Designing a minibinder against a Streptomyces peptidase inhibitor of family I36

The site on this I36 family protein poses a mixed chemical problem. It offers a strand edge with backbone groups available for hydrogen bonding, next to aromatic and aliphatic side chains interspersed with polar and charged ones. A binder has to cover the greasy parts without leaving polar groups buried and unpaired.

Target sequence: MNRLKRVLAAGAASITLATGLLGAGAGSASAASEDCPVGAMCVYAEGLSGLNGKPTDIFWTRGVHKIHNKYNYHWVFNNQTDGWTASLCRGADGTGCDVPVQAGYLRWTDLTPINTIVLRP

Starting binder, 91 residues: QNENPIVAFQSFKRQIAAIAAARSSSPAAAAALYALLVEKFNKILEKDLREWKKEKYGVDDEGEPLDVTLSAKDFINVFNKSRDEFLKDLQ

Structure prediction before any mutation:
């Protein structure tokens, strides 16, 4: 009786037919990665769905970067190269830092106590 | 193979948008359906991230909000599992 959500069940097979084989292995699409560019560290909007949108902050350079009004859980993505790390720090001057997020890593964490992000080689 | 998690998420975002558009008679209805489908996927993704963390580290968060760090490759593997579950639920 309460399967009124059957509307969403329609066309699953048609979806697979229409979309073809668009796997994550389409490496040729990497050139259009405008959301978090290679070489950057990015912060996304609150919520798991924040990754569906554009970053709210993009950082490129060595040193201490301030963030503002980041409450509750966010994705951060360290897309830097050459082993650069990104530390989430409680202090406004880049002190009181969590374990660094390594290059190529994502973190889902509470940014409420975080005031700065520190990028280091 | 490209292991950029943002590219993987963007590809699926387009698929969700296409599903929402195909099943809606107006842009407003498509936007509402898109938001609903994203929320459904997010619940699956959160569950699968918790399962991955428990399997990887043997740590149960005991009902606390999820806090996780993972490589782009590990994220893509969990994401793909969540996507397959989501698409199965649409049937």
């Amino acid at each position: 009786m309460n399967r009124l959500k059957r509307v969403l069940a329609a066309g699953a097979a048609s979806i697979t037919l229409a979309t073809g084989l668009l796997g994550a292995g389409a490496g040729s699409a990497s050139a259009a990665s405008e959301d978090c560019p290679v070489g950057a560290m990015c912060v996304y909007a609150e919520g798991l769905s924040g990754l569906n949108g554009k970053p709210t902050d993009i950082f490129w350079t060595r040193g201490v970067h301030k963030i503002h009004n980041k409450y509750n859980y966010h994705w951060v993505f360290n897309n830097q190269t050459d082993g650069w790390t990104a530390s989430l720090c409680r202090g406004a001057d880049g002190t009181g830092c969590d374990v660094p997020v390594q290059a190529g890593y994502l973190r889902w964490t509470d940014l409420t106590p975080i005031n700065t992000i520190v990028l280091r080689p | 193979q490209n292991e950029n998690p943002i590219v993987a998420f963007q590809s699926f975002k387009r698929q969700i948008a296409a599903i929402a558009a195909a099943r809606s008679s107006s842009p407003a209805a498509a936007a509402a359906l898109y938001a609903l489908l994203v929320e459904k996927f997010n619940k699956i993704l959160e569950k699968d991230l918790r399962e991955w963390k428990k399997e990887k580290y043997g740590v149960d968060d005991e009902g606390e909000p999820l806090d996780v760090t993972l490589s782009a490759k590990d994220f893509i593997n969990v994401f793909n599992k969540s996507r397959d579950e989501f698409l199965k639920d649409l049937q």

Every structure and outcome here comes from computation, and no affinity has been measured. The starting binder lays its first helix over target Tyr44, Leu51 and Phe77, and pairs a short strand with the target stretch from Gly104 to Trp108. Each candidate is made from, and compared with, the best design so far, which I call the template. Mutations are always in the binder.

1. The first candidate combines Val7 to Pro, Leu37 to Trp and Val68 to Thr. Only Val68 has a steady contact, pairing its backbone with target Trp108. In a word, the prediction is worse, and by a wide margin. No reliable complex emerges. Proline may disrupt the first helix, but the three effects cannot be separated.

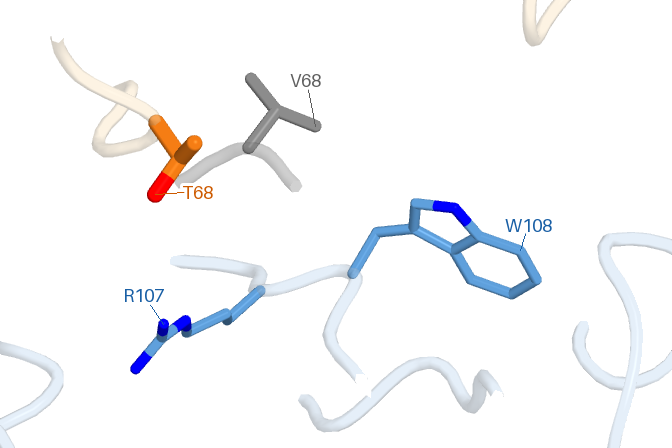
Val68 to Thr on the template's pose near target Arg107 and Trp108, with the old side chain gray, the new one orange and target residues blue. Here and below, any dashes link polar atoms that lie close in one sampled model; the text goes by what most predictions agree on, which may be fewer bonds.

2. Next come Asp67 to Trp, Val68 to Leu and Gln91 to Trp. Asp67 forms a salt bridge with target Arg107 and a hydrogen bond with target Thr109, Val68 pairs with target Trp108, and Gln91 is free. Predicted binding is essentially unaltered. Trp67 gives up those polar contacts, while Leu68 keeps the backbone pairing and adds packing against Trp108, perhaps in compensation.

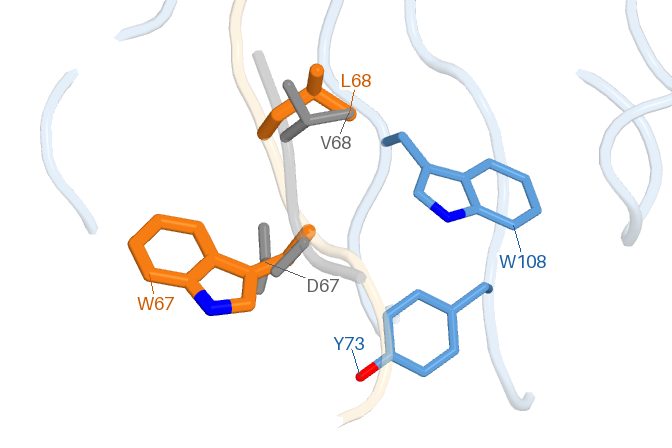
Val68 to Leu and Asp67 to Trp, with target Tyr73 and Trp108.

3. Gln1 to Met alters a free terminus, and Leu70 to Ala shortens a side chain resting on target Trp75. The modelled association seems to deteriorate. Ala70 keeps its backbone pairing with target Leu106 but no longer reaches the indole, so lost hydrophobic cover is the likely cost.

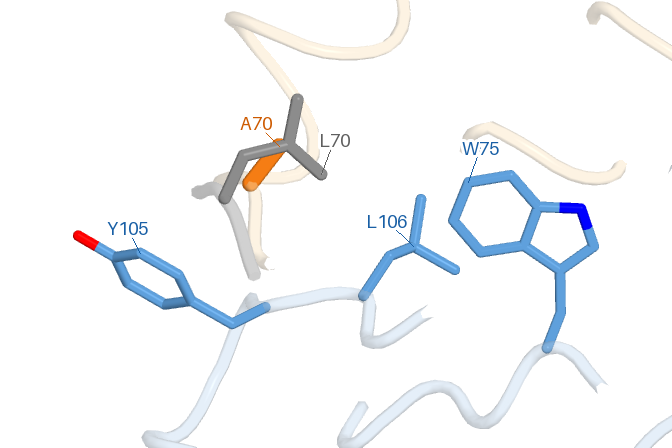
Leu70 to Ala, with target Trp75, Tyr105 and Leu106.

4. This candidate carries Tyr34 to Phe and Asn42 to Asp. Tyr34 grazes target Asn52, and Asn42 lies against target Leu48. It is predicted to bind about as strongly as before. Asp42 adds a hydrogen bond to target Ser49, but the pose shifts and the binder's Asp67 loses its salt bridge, so gains and losses may cancel.

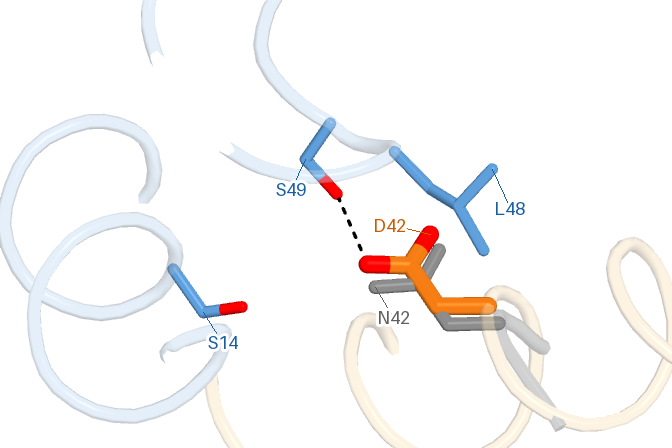
Asn42 to Asp, with target Ser14, Leu48 and Ser49.

5. Ile19 to Phe accompanies Phe75 to Leu. Ile19 makes no lasting contact, whereas Phe75 nestles among target Leu51, Trp75 and Leu106. The computed verdict is much worse, with no dependable pose. I suspect leucine underfills that hydrophobic patch, though the larger residue at 19 could also disturb the fold.

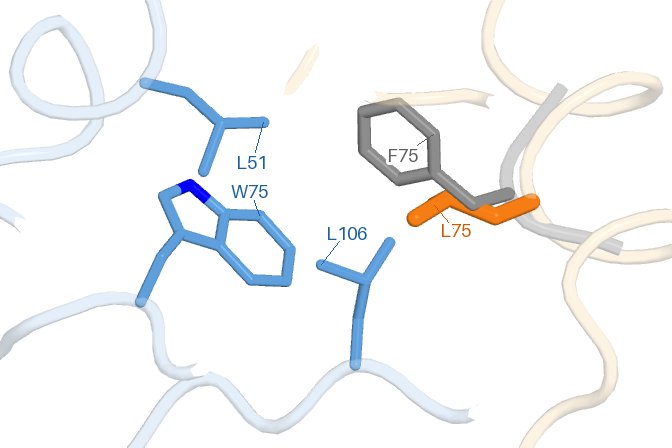
Phe75 to Leu on the template's pose, with target Leu51, Trp75 and Leu106.

6. Here the mutations are Glu51 to Lys, at a position without target contacts, and Thr69 to Ile, on the strand against target Tyr105. Predicted binding is enhanced, and this becomes the template. Ile69 packs against both Tyr105 and target Arg107, and the binder's Phe9 now reaches target Leu48. Isoleucine suits a strand and offers more nonpolar surface, but the charge reversal or shifted pose may contribute.

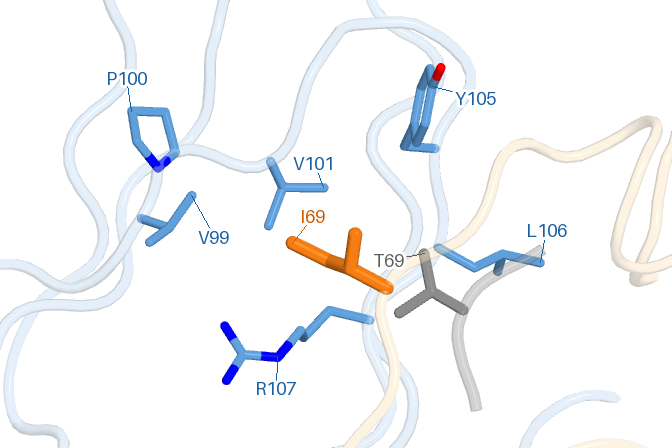
Thr69 to Ile, with target residues including Val101, Tyr105 and Arg107.

7. Phe9 to Tyr, Ser25 to Pro and Phe75 to Arg come together. Phe9 covers target Leu48, Ser49 and Leu51, Ser25 is free, and Phe75 fills its hydrophobic patch. The modelled association deteriorates sharply, leaving no trustworthy arrangement. Burying arginine among nonpolar residues is a plausible cause, although the added hydroxyl and the proline are also suspects.

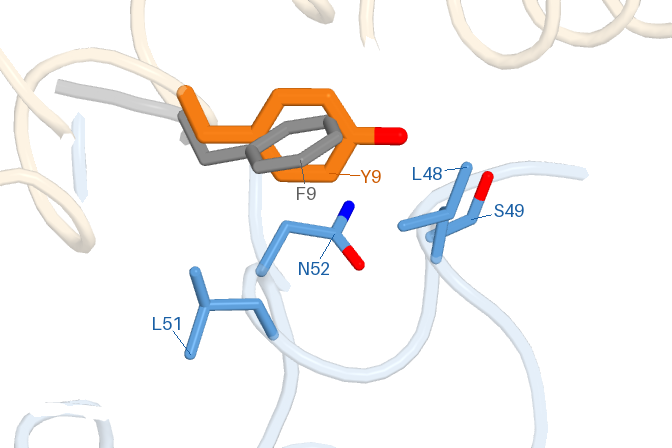
Phe9 to Tyr on the template's pose, with target Leu48, Ser49, Leu51 and Asn52.

8. The mutations are Val7 to Thr, Arg14 to Glu and Leu49 to Phe. Val7 and Arg14 brush target Asp35 and Leu22 respectively, and Leu49 leans on target Trp75. This binder is expected to bind more weakly. Phe49 still meets Trp75, Glu14 touches nothing steadily, and the binder's Ala72 slips off target Phe77. These modest changes identify no clear cause.

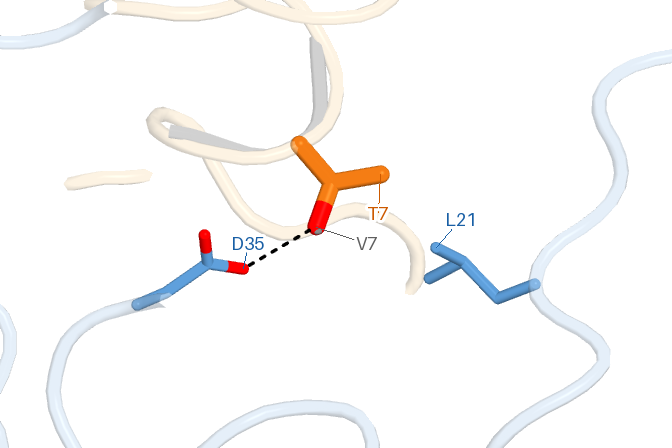
Val7 to Thr, with target Leu21 and Asp35.

9. This candidate has Ile6 to Thr, Ala17 to Glu and Leu70 to Trp. Ile6 sits against target Tyr44, Leu51 and Phe77, Ala17 is free, and Leu70 covers target Trp75. I would sum up the prediction as far worse. Thr6 hydrogen bonds to the backbone of target Cys36 but abandons Leu51 and Phe77, while Trp70 trades Trp75 for target Leu106. Two hydrophobic fits are probably spoiled at once.

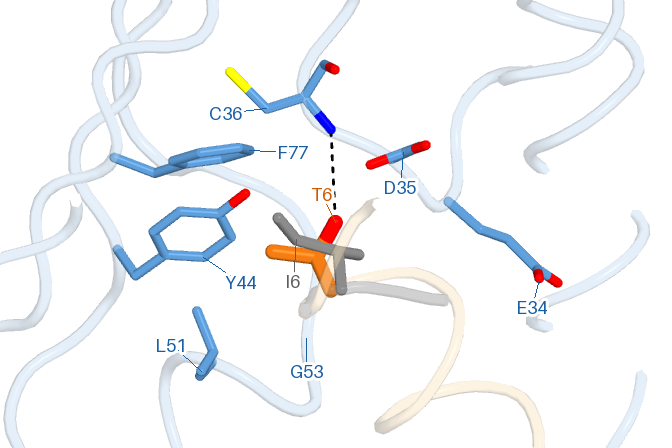
Ile6 to Thr, with target residues including Cys36, Tyr44, Leu51 and Phe77.

10. Glu46 to Gln changes a residue skimming target Leu48, and Asp67 to Ser changes the partner of target Arg107 and Thr109. Computed binding is reduced. Ser67 hydrogen bonds to Thr109 and the backbone of target Trp108, but the salt bridge is gone. That may matter, yet candidates 2 and 4 lose it without net harm, so it is at best a partial explanation.

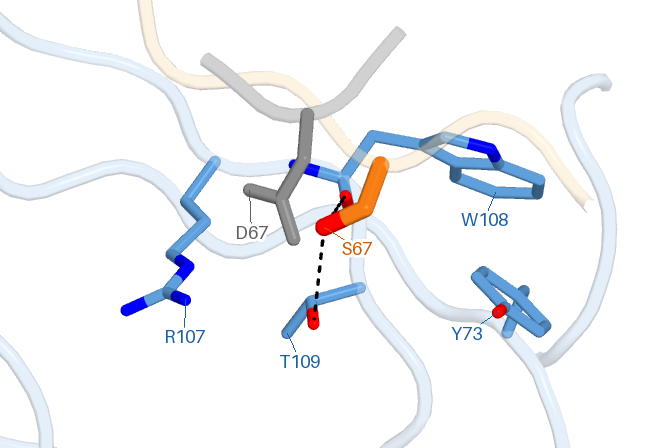
Asp67 to Ser, with target Tyr73, Arg107, Trp108 and Thr109.

11. Val7 to His is paired with Ala21 to Leu. Val7 only brushes target Asp35, and Ala21 has no steady partner. The predicted association seems to hold. His7 packs against Asp35 and hydrogen bonds to it, with no evident benefit, perhaps because water serves that carboxylate equally well.

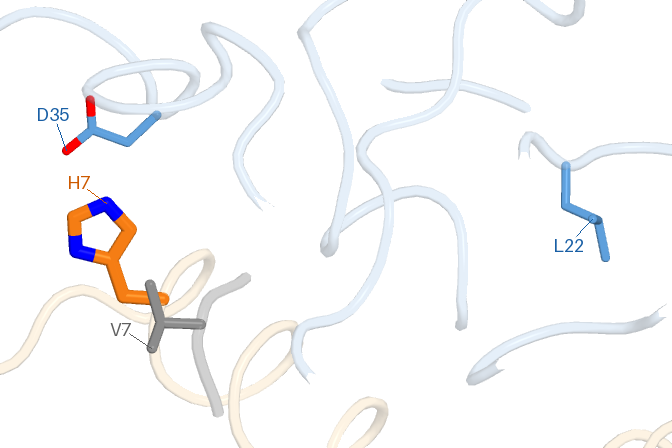
Val7 to His, with target Leu22 and Asp35.

12. Now Val7 to Tyr joins Ala30 to Phe and Leu66 to Ile. Val7 lies near target Asp35, Ala30 is free, and Leu66 both packs on target Trp108 and hydrogen bonds to it through the backbone. The candidate is predicted to bind more weakly. Tyr7 bonds to Asp35, but Ile66 keeps only its backbone bond, and packing elsewhere loosens. Branching nearer the backbone may suit position 66 poorly.

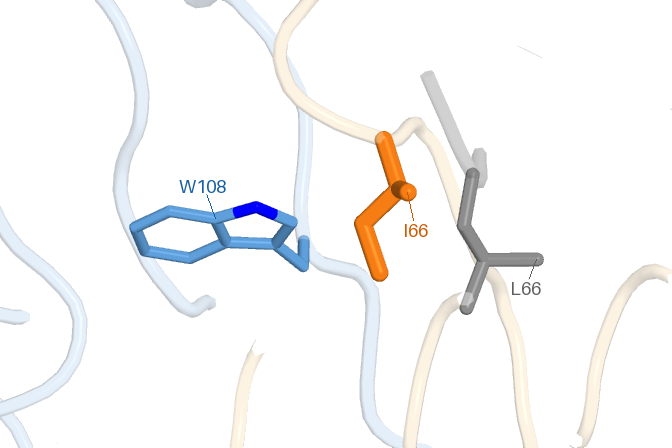
Leu66 to Ile, with target Trp108.

13. This candidate brings Phe12 to Leu, Lys13 to Met and Glu64 to Lys. Only Lys13 has a steady contact, against target Asn52. In a word, the prediction is better, and all three mutations pass into the new template. Met13 keeps the Asn52 contact, and the binder's Gln10 gains a hydrogen bond to the backbone of target Leu51. An uncharged side chain may be easier to bury here, but no mutation can take individual credit.

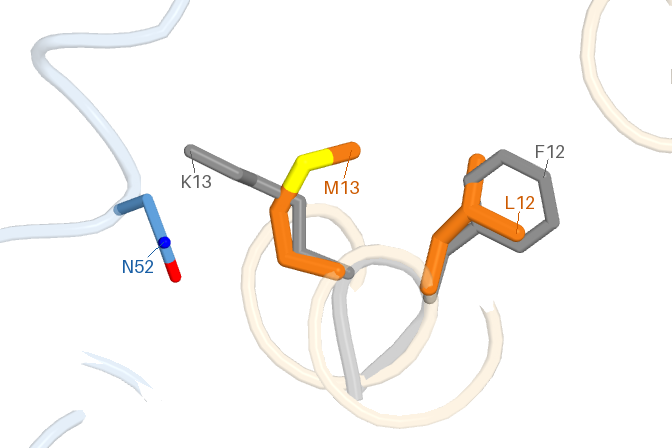
Lys13 to Met and Phe12 to Leu, with target Asn52.

14. Pro27 to Leu comes with Ala30 to Pro. Pro27 grazes target Ala10 and Gly11, and Ala30 makes a backbone hydrogen bond with target Ala9. Modelled binding is effectively unaltered. Neither new residue holds a contact, which suggests this peripheral attachment contributes little.

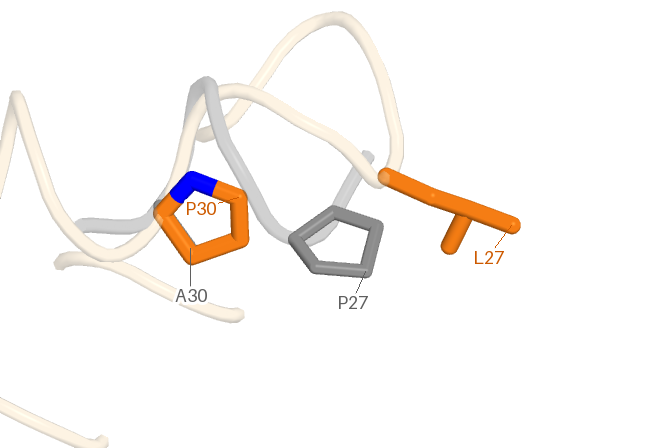
Ala30 to Pro and Pro27 to Leu, with no target residue near enough to draw.

15. The mutations are Ala72 to Gly, where the backbone bonds to target Gly104, and Asp89 to Glu, which has no target partner. The computed association appears to hold. Gly72 preserves the hydrogen bond, which needs no side chain.

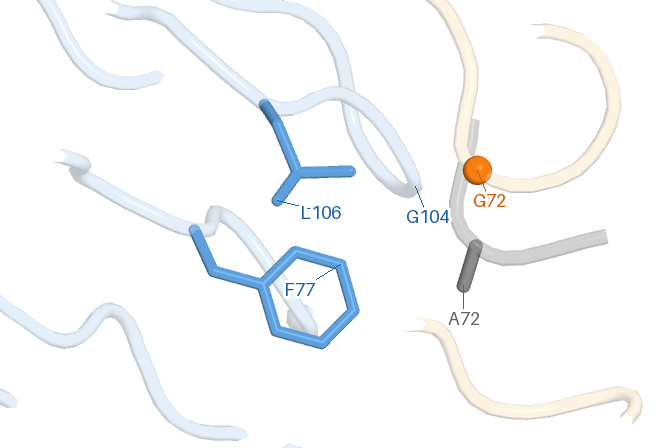
Ala72 to Gly, with target Phe77, Gly104 and Leu106.

16. Val7 to Glu is combined with Ile69 to Asn. In this template Val7 packs against target Ala32 and Ser33, and Ile69 against target Val101 and Arg107. The binder is expected to bind about as strongly as before. Glu7 loses its contacts and Asn69 retains only Arg107, while the binder's Val68 replaces Leu70 on target Trp75. Position 69 apparently need not be hydrophobic, which tempers my reading of candidate 6.

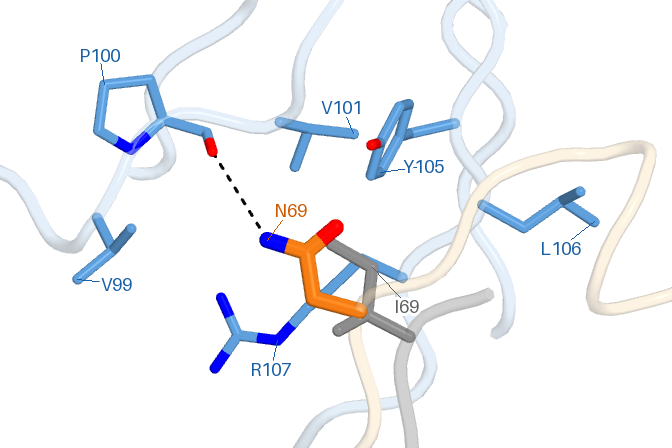
Ile69 to Asn, with target residues including Val101, Tyr105 and Arg107.

17. This candidate joins Ile6 to Lys, Ile69 to Leu and Phe75 to Gln. Ile6 and Phe75 flank target Leu51 in their respective hydrophobic patches, and Ile69 touches target Val101 and Arg107. The predicted result is far worse, and no credible complex forms. Polar groups at 6 and 75 are likelier causes than the conservative change at 69.

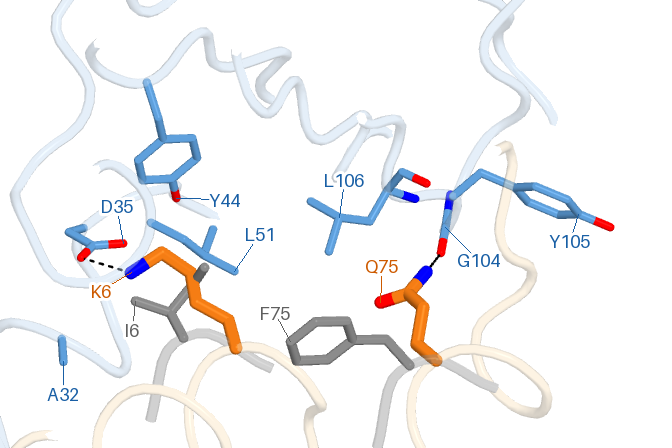
Ile6 to Lys and Phe75 to Gln, with target residues including Tyr44, Leu51 and Leu106.

18. Phe9 to Leu is paired with Ser26 to Asp. Phe9 spans target Ser49, Leu51 and Asn52, and Ser26 skims target Ala9. Predicted binding is reduced. Leu9 no longer reaches Ser49, Asp26 has no partner, and the binder's Gln10 loses its bond to the Leu51 backbone. The smaller side chain probably covers this surface less well.

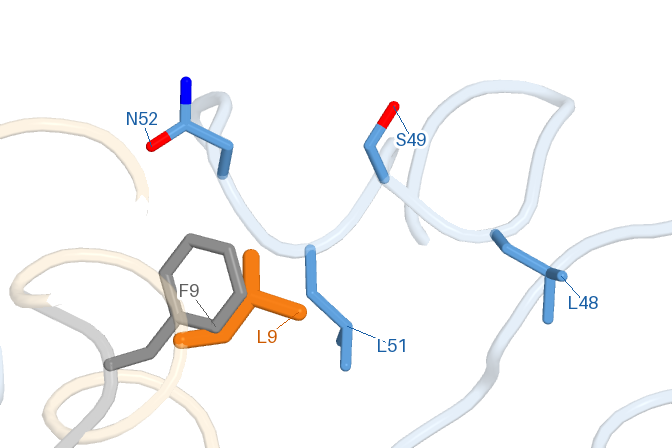
Phe9 to Leu, with target Leu48, Ser49, Leu51 and Asn52.

The best design is candidate 13, which carries Phe12 to Leu, Lys13 to Met, Glu51 to Lys, Glu64 to Lys and Thr69 to Ile. Its interface is confidently modelled, and it is predicted to bind far better than the starting binder.

Final sequence: QNENPIVAFQSLMRQIAAIAAARSSSPAAAAALYALLVEKFNKILEKDLRKWKKEKYGVDDEGKPLDVILSAKDFINVFNKSRDEFLKDLQ

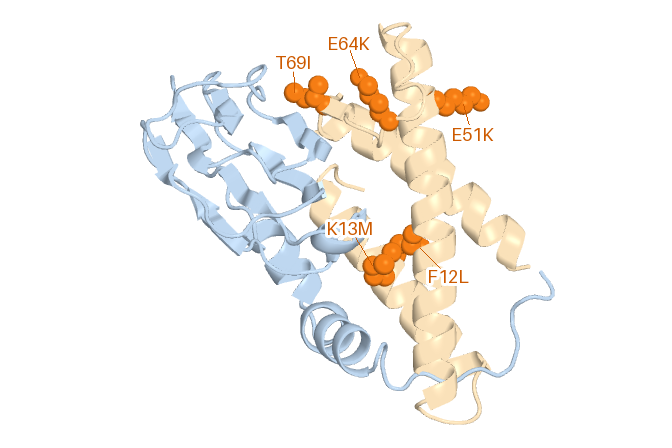
The final complex, with the target pale blue, the binder pale orange and side chains that differ from the start as orange spheres.

The predictions favor a binder that pairs its backbone with target Gly104, Leu106 and Trp108 and fits the neighboring hydrophobic surface closely. On the binder, that means phenylalanine at 75 against target Leu51, Trp75 and Leu106, isoleucine at 6 against target Tyr44, Leu51 and Phe77, and phenylalanine at 9 over target Leu51 and Asn52. Leucines at 70 and 66 cover target Trp75 and Trp108 respectively. These assignments are inferences, since every candidate changes several residues.

Around that core, the best model has binder Met13 beside target Asn52, Asp67 opposite target Arg107 and Ile69 along the strand, although 67 and 69 can accept other side chains. Extra hydrogen bonds at the rim bring no predicted gain. The changes to avoid are polar or charged residues at 6 and 75, smaller ones at 9, 70 and 75, tryptophan at 70, and probably proline within the first helix.